# Substitutions in an antibody Fv against a Crossiella single-stranded DNA-binding protein

Target, a single-stranded DNA-binding protein from unclassified Crossiella: MLGDTMITLIGELVADPELRKTSTGTPVCNFTVTSPRRRYDRDAGCWQAALPLILRCTIWRGQAENFVASLREGDRLIVHGRLRPRTFTTSDGASRTALELEIAECGPSLLHSTAVPAPSHVHDEQDIDVDDDTQGHR

Starting Fv, numbered sequentially along each chain: VH: QVQLQQSGPELVRPGVSVKISCKGSGYTFSNYRMHWVKQSHAESLEWIGVILPYINFINYNQKFKDKATMTVDISSSTAYLELARLTSEDSAIYYCARREYGEHYLDYWGQGTLVTVSS VL: DIVMTQTPKFLLVSAGDKVTITCKASQSVSVHLTWYQQKPGQSPKLLIYYGSKRAAGVPDRFTGSGYGTDFTFTISTVQAEDLAVYFCQQSRGTPYTFGGGTKVEIK

Predicted complex (target, then binder):
């Protein structure tokens, strides 16, 4: 997509992911990735906490199902996707904009843990609109 | 030199609330998740929930959502557990325990806070 | 909730005996199974994480094995200071859940 800003973030999954379906039956999972930050304070001679990175993410379809089956609260993960603005209204009526990440790909981090891939589960019949990834028309 | 120091024992009457504390030292408080665990007797441990200090995110065990309130004060590196409307069933030892970023086990536990609800 | 069934509840053994404790989960917890030791009057202490990894400073006589639903904890040659209650705990899903504990007494 022209004009898309793609980023990669490494962080920790904030809560157990939940699989939801849209009104048309499309699987989706919303989740939050956070990355604690530290900076060295030269005056104090030690590391101190800084504001963490917090990014709301959306993952779709079969990857959402695999995500919910694979990752859990506290897991370190790598996410890659498209930054998107999201406009919402606060309880006092103000309009605000936040950045969200639409996930293209993600996976568990192997920096401190191992992982054993398993095959995807068989989809529910209602998830038949998965893009035809025959690789024949790329 | 990691320490999780909990507040002292509480002896209270039914219907009262109690707030216990857990002060972390020897590590970067905001890089760890804080868990609370109830021990009703020697062989009964129950997970109360987890709080993420740096984003103030909380996940309660549904069993405790109307009983327990978890909060943190990052500036003092202290986590709090408040227990409301105490009954004799709330008499237990309450532990704080931390979990390292990216890990799935509780590596350090506080010494425990005994709460006794007298009838 | 994932139910953790821990057996046996109680063991009376002699110093030097082998202790075996099992923990069965009601559904797969993958490797997310932890063993704690709680000596009398103390808080739980981490012994084994991810099913089989020993925490720093834990003696070689403590071992864990298993994957999925069936996990085993072993003390190869029990010593007097191993008198404690031992717990398994899963962290695959919230709420985290514990086994019912195994009290190990010596003599």
């Amino acid at each position: 997509m022209l004009g898309d800003t793609m980023i990669t973030l490494i962080g920790e999954l904030v809560a157990d992911p939940e699989l939801r379906k849209t009104s048309t039956g499309t699987p989706v999972c919303n989740f939050t990735v956070t990355s604690p930050r530290r900076r060295y304070d030269r005056d104090a001679g030690c590391w101190q906490a800084a504001l963490p990175l917090i990014l709301r993410c959306t993952i779709w379809r079969g990857q959402a199902e695999n995500f919910v089956a694979s990752l859990r609260e506290g897991d370190r993960l790598i996410v890659h996707g498209r930054l998107r603005p999201r406009t919402f209204t606060t309880s006092d009526g103000a309009s605000r904009t936040a950045l969200e990440l639409e996930i293209a790909e993600c996976g568990p981090s192997l920096l401190h843990s191992t992982a054993v891939p398993a095959p995807s589960h068989v989809h529910d019949e209602q998830d038949i609109d998965v893009d035809d990834d025959t690789q024949g028309h790329r | 030199q990691v320490q999780l120091q909990q507040s002292g024992p509480e002896l209270v009457r039914p219907g009262v609330s109690v707030k216990i504390s857990c002060k972390g030292s020897g590590y970067t408080f905001s890089n760890y998740r804080m868990h609370w665990v109830k021990q009703s007797h020697a062989e009964s441990l129950e997970w109360i929930g987890v709080i993420l200090p740096y984003i103030n995110f909380i996940n309660y065990n549904q069993k405790f959502k109307d009983k327990a309130t978890m909060t943190v004060d990052i500036s003092s590196s202290t986590a709090y557990l408040e227990l409301a409307r105490l009954t004799s069933e709330d008499s237990a030892i309450y532990y704080c325990a931390r979990r390292e970023y990216g890990e799935h086990y509780l590596d350090y536990w506080g010494q425990g806070t005994l709460v006794t609800v007298s009838s | 909730d994932i139910v953790m069934t821990q057996t046996p509840k109680f063991l009376l053994v002699s110093a030097g005996d082998k202790v075996t404790i099992t923990c069965k989960a009601s559904q797969s917890v993958s490797v997310h199974l932890t063993w704690y030791q709680q000596k009398p009057g103390q808080s739980p202490k981490l012994l084994i994480y991810y099913g089989s990894k020993r925490a720093a400073g834990v003696p070689d006589r403590f071992t864990g094995s298993g994957y999925g639903t069936d996990f085993t904890f072993t003390i190869s040659t029990v010593q007097a200071e191993d008198l404690a209650v031992y717990f398994c705990q899963q962290s695959r899903g919230t709420p985290y859940t514990f086994g019912g504990g195994t009290k190990v007494e010596i003599k």

Every structure and binding outcome here comes from computation rather than experiment.

## Round 1: VH R to S at position 99 and Y to F at position 101

In CDR-H3, VH R99 forms a salt bridge with target E73. VH Y101 lies against target E12, P36 and R76 and hydrogen-bonds to R76.

With both substitutions, the starting design is predicted to remain the better binder. The variant has no reliable pose. Losing either the charge or the hydroxyl could be responsible.

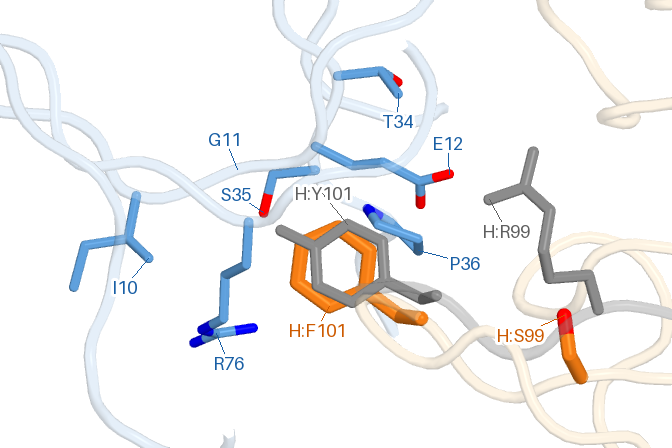
VH R99S and Y101F near target E12, P36 and R76, with old side chains gray, new ones orange and target residues blue. The close-ups each come from a single predicted structure, whose polar contacts are dashed; the text follows the consensus of the predictions, so the two can differ.

## Round 2: VH R to Y at position 33 and G to Y at position 102

VH R33, in CDR-H1, pairs with target E12 and E73 and hydrogen-bonds to the backbone of L13 and V14. The backbone of VH G102 hydrogen-bonds to target E12.

The predicted direction for binding is downward, and no trustworthy pose emerges. Lost charge pairing and crowding by two new rings are both plausible causes.

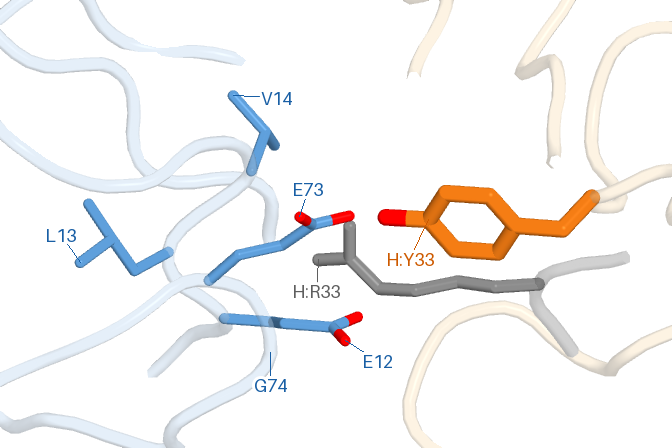
VH R33Y near target E12, V14 and E73.

## Round 3: VH I to V at position 55

VH I55, in CDR-H2, rests on target V14, P52 and I54.

Incorporating valine is expected to leave affinity about the same, so isoleucine stays. The shorter side chain keeps target V14 and I54, suggesting that the P52 contact is dispensable. Elsewhere, VH R99 gains a salt bridge to target E12, while VL T94 and Y96 each lose a hydrogen bond.

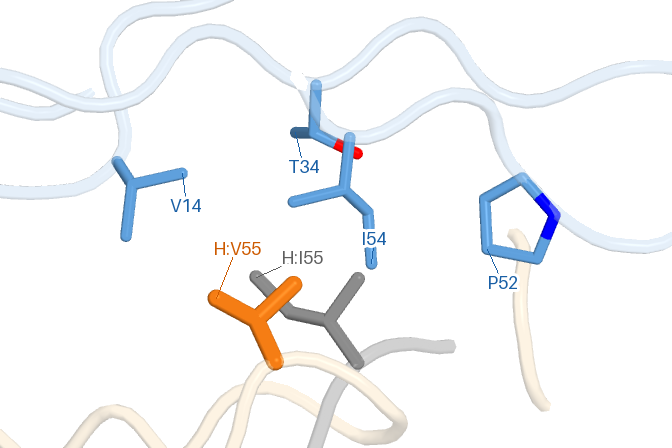
VH I55V near target V14, P52 and I54.

## Round 4: VH E to D at position 103

VH E103 makes no persistent contact with the target.

In simulations, the aspartate variant binds about as favorably as the working design and is not adopted. VH D103 only grazes target G74 and H112, so shortening this acid probably changes little.

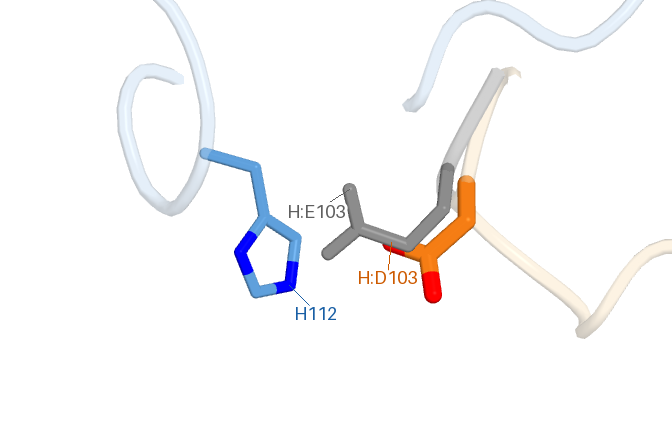
VH E103D near target H112.

## Round 5: VH N to T at position 31 and Y to W at position 101

VH N31 touches target R38, while VH Y101 covers target E12, P36 and R76, with its hydrogen bond to R76.

Predicted binding is greatly improved, and this variant becomes the working design. VH T31 meets target P36. VH W101 gives up the hydrogen bond but keeps the tyrosine's packing partners and adds target G11. Among other shifts, VH E103 gains a hydrogen bond to target H112. The broader indole may cover this surface better, although the gain belongs to the pair.

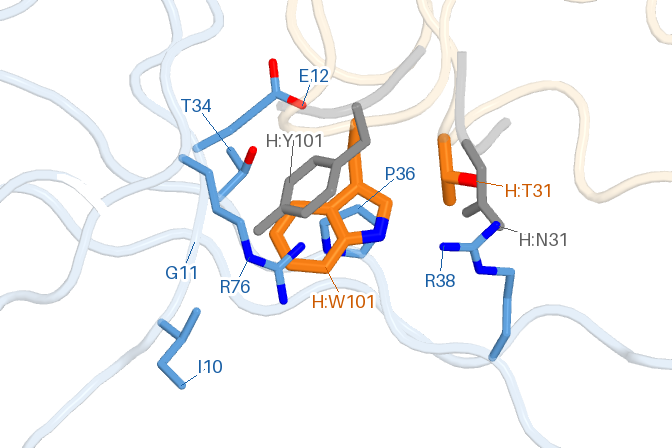
VH N31T and Y101W near target G11, E12, P36, R38 and R76.

## Round 6: VH W to D at position 101

VH W101 spreads across target G11, E12, P36 and R76.

If aspartate goes in, the working design is predicted to be the better binder by a wide margin. VH D101 finds a salt bridge with target R38 but sits close to the like-charged E12. Repulsion and lost packing probably outweigh the new pairing.

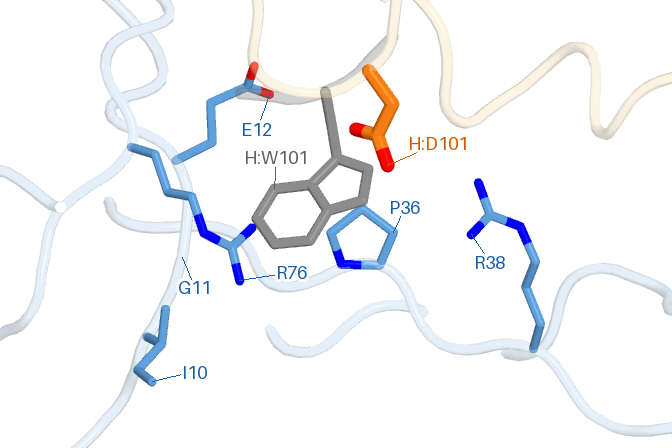
VH W101D near target E12, P36 and R38.

## Round 7: VH I to R at position 55

VH I55 now contacts target V14 and I54.

Computed binding moves in neither direction to any real extent, and isoleucine is retained. VH R55 touches the same two residues, presumably through the hydrocarbon part of its side chain.

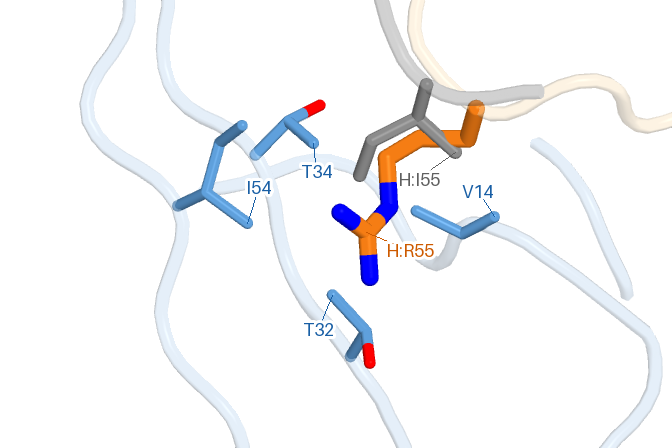
VH I55R near target V14 and I54.

## Round 8: VH T to L at position 31

VH T31 sits against target P36.

Incorporating leucine is predicted to reduce affinity, so threonine stays. VH L31 contacts target P52 instead, which suggests that the larger side chain fits poorly beside P36.

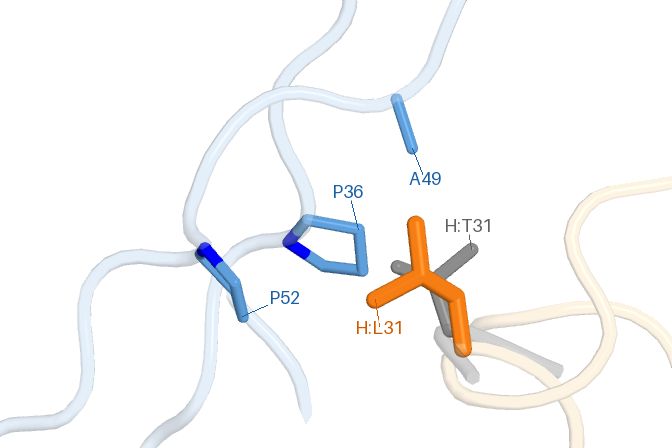
VH T31L near target P36 and P52.

## Round 9: VH R to G at position 33 and Y to R at position 54

VH R33 engages target E12, E73 and the backbone of L13 and V14. VH Y54 leans on target P52 and I54.

In simulations, the variant binds far less favorably than the working design and has no dependable pose. It removes a polar network and puts a charge at a nonpolar patch, and the two effects cannot be separated.

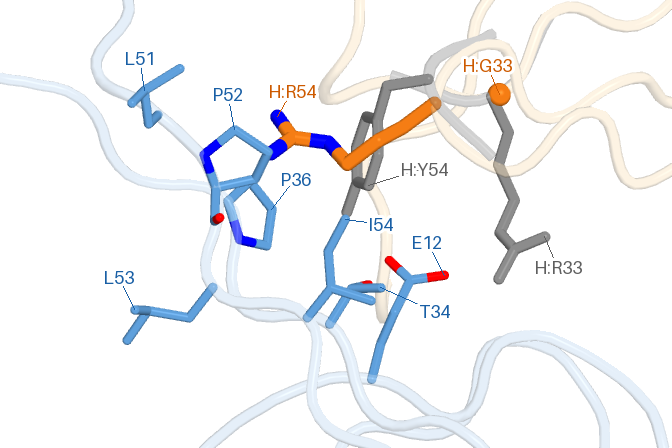
VH R33G and Y54R, laid onto the earlier design's pose, near target E12, P52 and I54.

## Round 10: VH L to K at position 52

VH L52 touched target V14 in the starting design but no longer has a stable contact.

Binding is predicted to improve, and the lysine variant becomes the working design. The pose shifts, and VH K52 forms salt bridges with target E12 and E73 and a hydrogen bond to the V14 backbone. VH R99 also gains E12, while VH R33 loses its bonds to the target backbone. Lysine appears to suit this acidic spot and to take over part of VH R33's role.

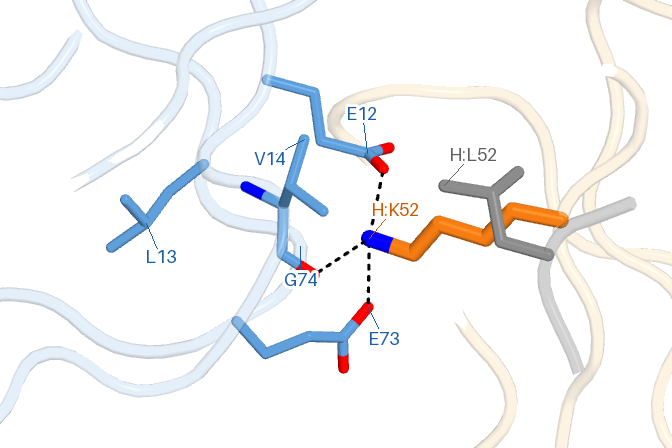
VH L52K near target E12, V14 and E73.

## Round 11: VL Y to N at position 50

VL Y50, in CDR-L2, lies on target H112 and S113.

With asparagine, the variant is expected to roughly match the working design, which stays. VL N50 hydrogen-bonds to the target H112 backbone, perhaps offsetting the lost ring contacts, and VH T28 picks up target W47 and Q48.

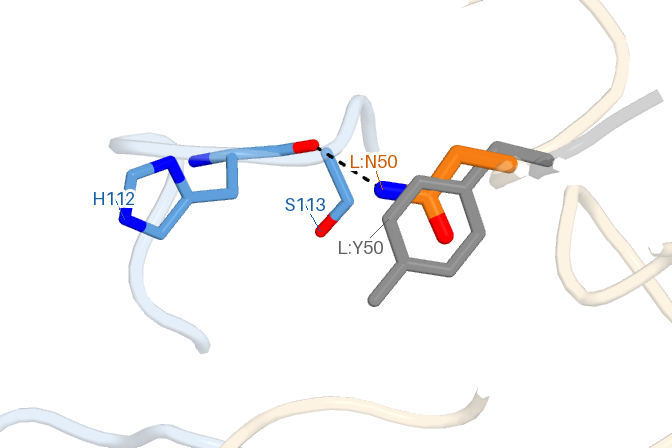
VL Y50N near target H112 and S113.

## Round 12: VH W to N at position 101

VH W101 still covers target G11, E12, P36 and R76.

Predicted binding turns sharply downward, with no credible pose. Asparagine is neutral, so repulsion cannot explain both this result and that of aspartate. Loss of the large ring is the likely common cause.

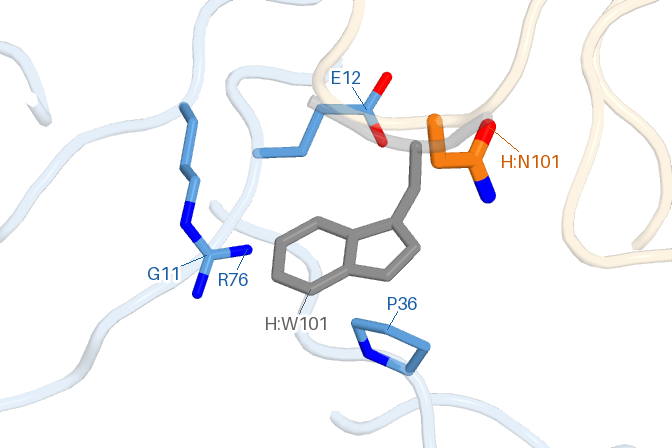
VH W101N near target G11, E12, P36 and R76.

## Round 13: VH R to N at position 33

VH R33 now makes only a salt bridge to target E12.

Incorporating asparagine is not expected to alter affinity appreciably, and arginine is kept. VH N33 hydrogen-bonds to target E12. With VH K52 and R99 already paired to that acid, a third positive charge seems unnecessary.

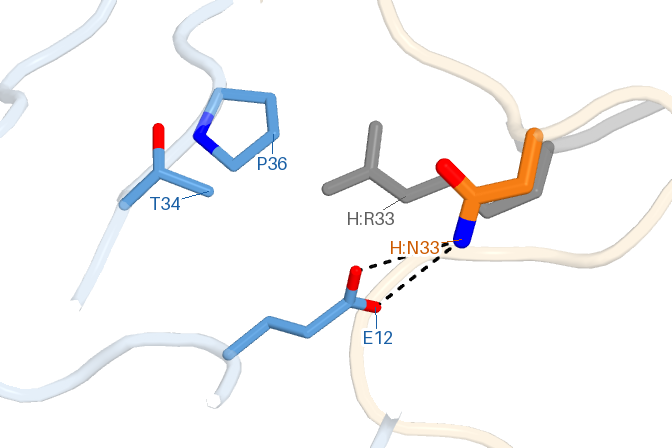
VH R33N near target E12.

## Round 14: VH G to M at position 102

VH G102 holds target E12 through a backbone hydrogen bond.

In simulations, the methionine variant binds far less favorably than the working design, and its pose is uncertain. The loop may need glycine's small size or flexibility to approach E12, which would also fit the tyrosine result in round 2.

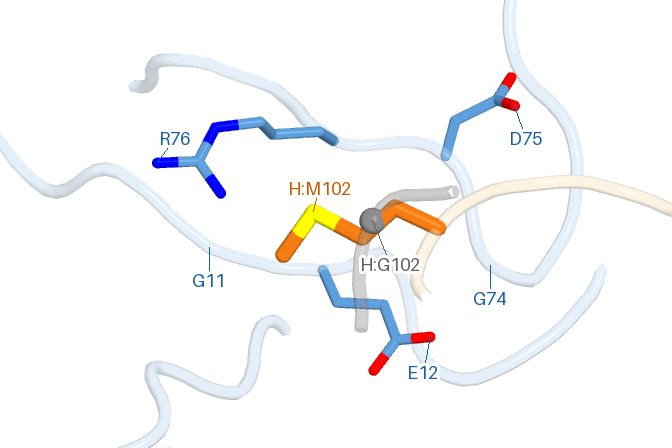
VH G102M near target E12, G74 and D75.

## The resulting design

The best design comes from round 10 and carries three VH substitutions: N to T at position 31, L to K at position 52 and Y to W at position 101. It is predicted to bind far better than the starting Fv, with a confidently modelled interface.

Final sequence: VH: QVQLQQSGPELVRPGVSVKISCKGSGYTFSTYRMHWVKQSHAESLEWIGVIKPYINFINYNQKFKDKATMTVDISSSTAYLELARLTSEDSAIYYCARREWGEHYLDYWGQGTLVTVSS VL: DIVMTQTPKFLLVSAGDKVTITCKASQSVSVHLTWYQQKPGQSPKLLIYYGSKRAAGVPDRFTGSGYGTDFTFTISTVQAEDLAVYFCQQSRGTPYTFGGGTKVEIK

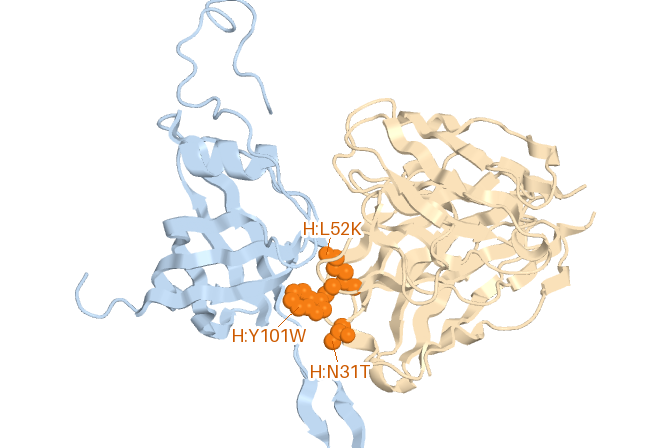
The whole final complex, with the target pale blue, the binder pale orange and side chains that differ from the start as orange spheres.

## What the target wants

The predictions favor positive charge facing target E12 and E73, supplied by VH K52 and R99. With those in place, VH position 33 accepts a neutral hydrogen-bonding side chain. They also favor tryptophan at VH position 101 over target G11, E12, P36 and R76, glycine at VH position 102, and compact threonine at VH position 31 beside target P36.

Around this core, VH Y54, I55 and F57 cover a largely nonpolar surface including target V14, A15 and P52, and VH H104 hydrogen-bonds to target D75. VH positions 55 and 103 and VL position 50 tolerate the substitutions tried, without predicted gain.

The computed results argue against small polar or acidic residues at VH position 101, bulky side chains at VH position 102 and leucine at VH position 31.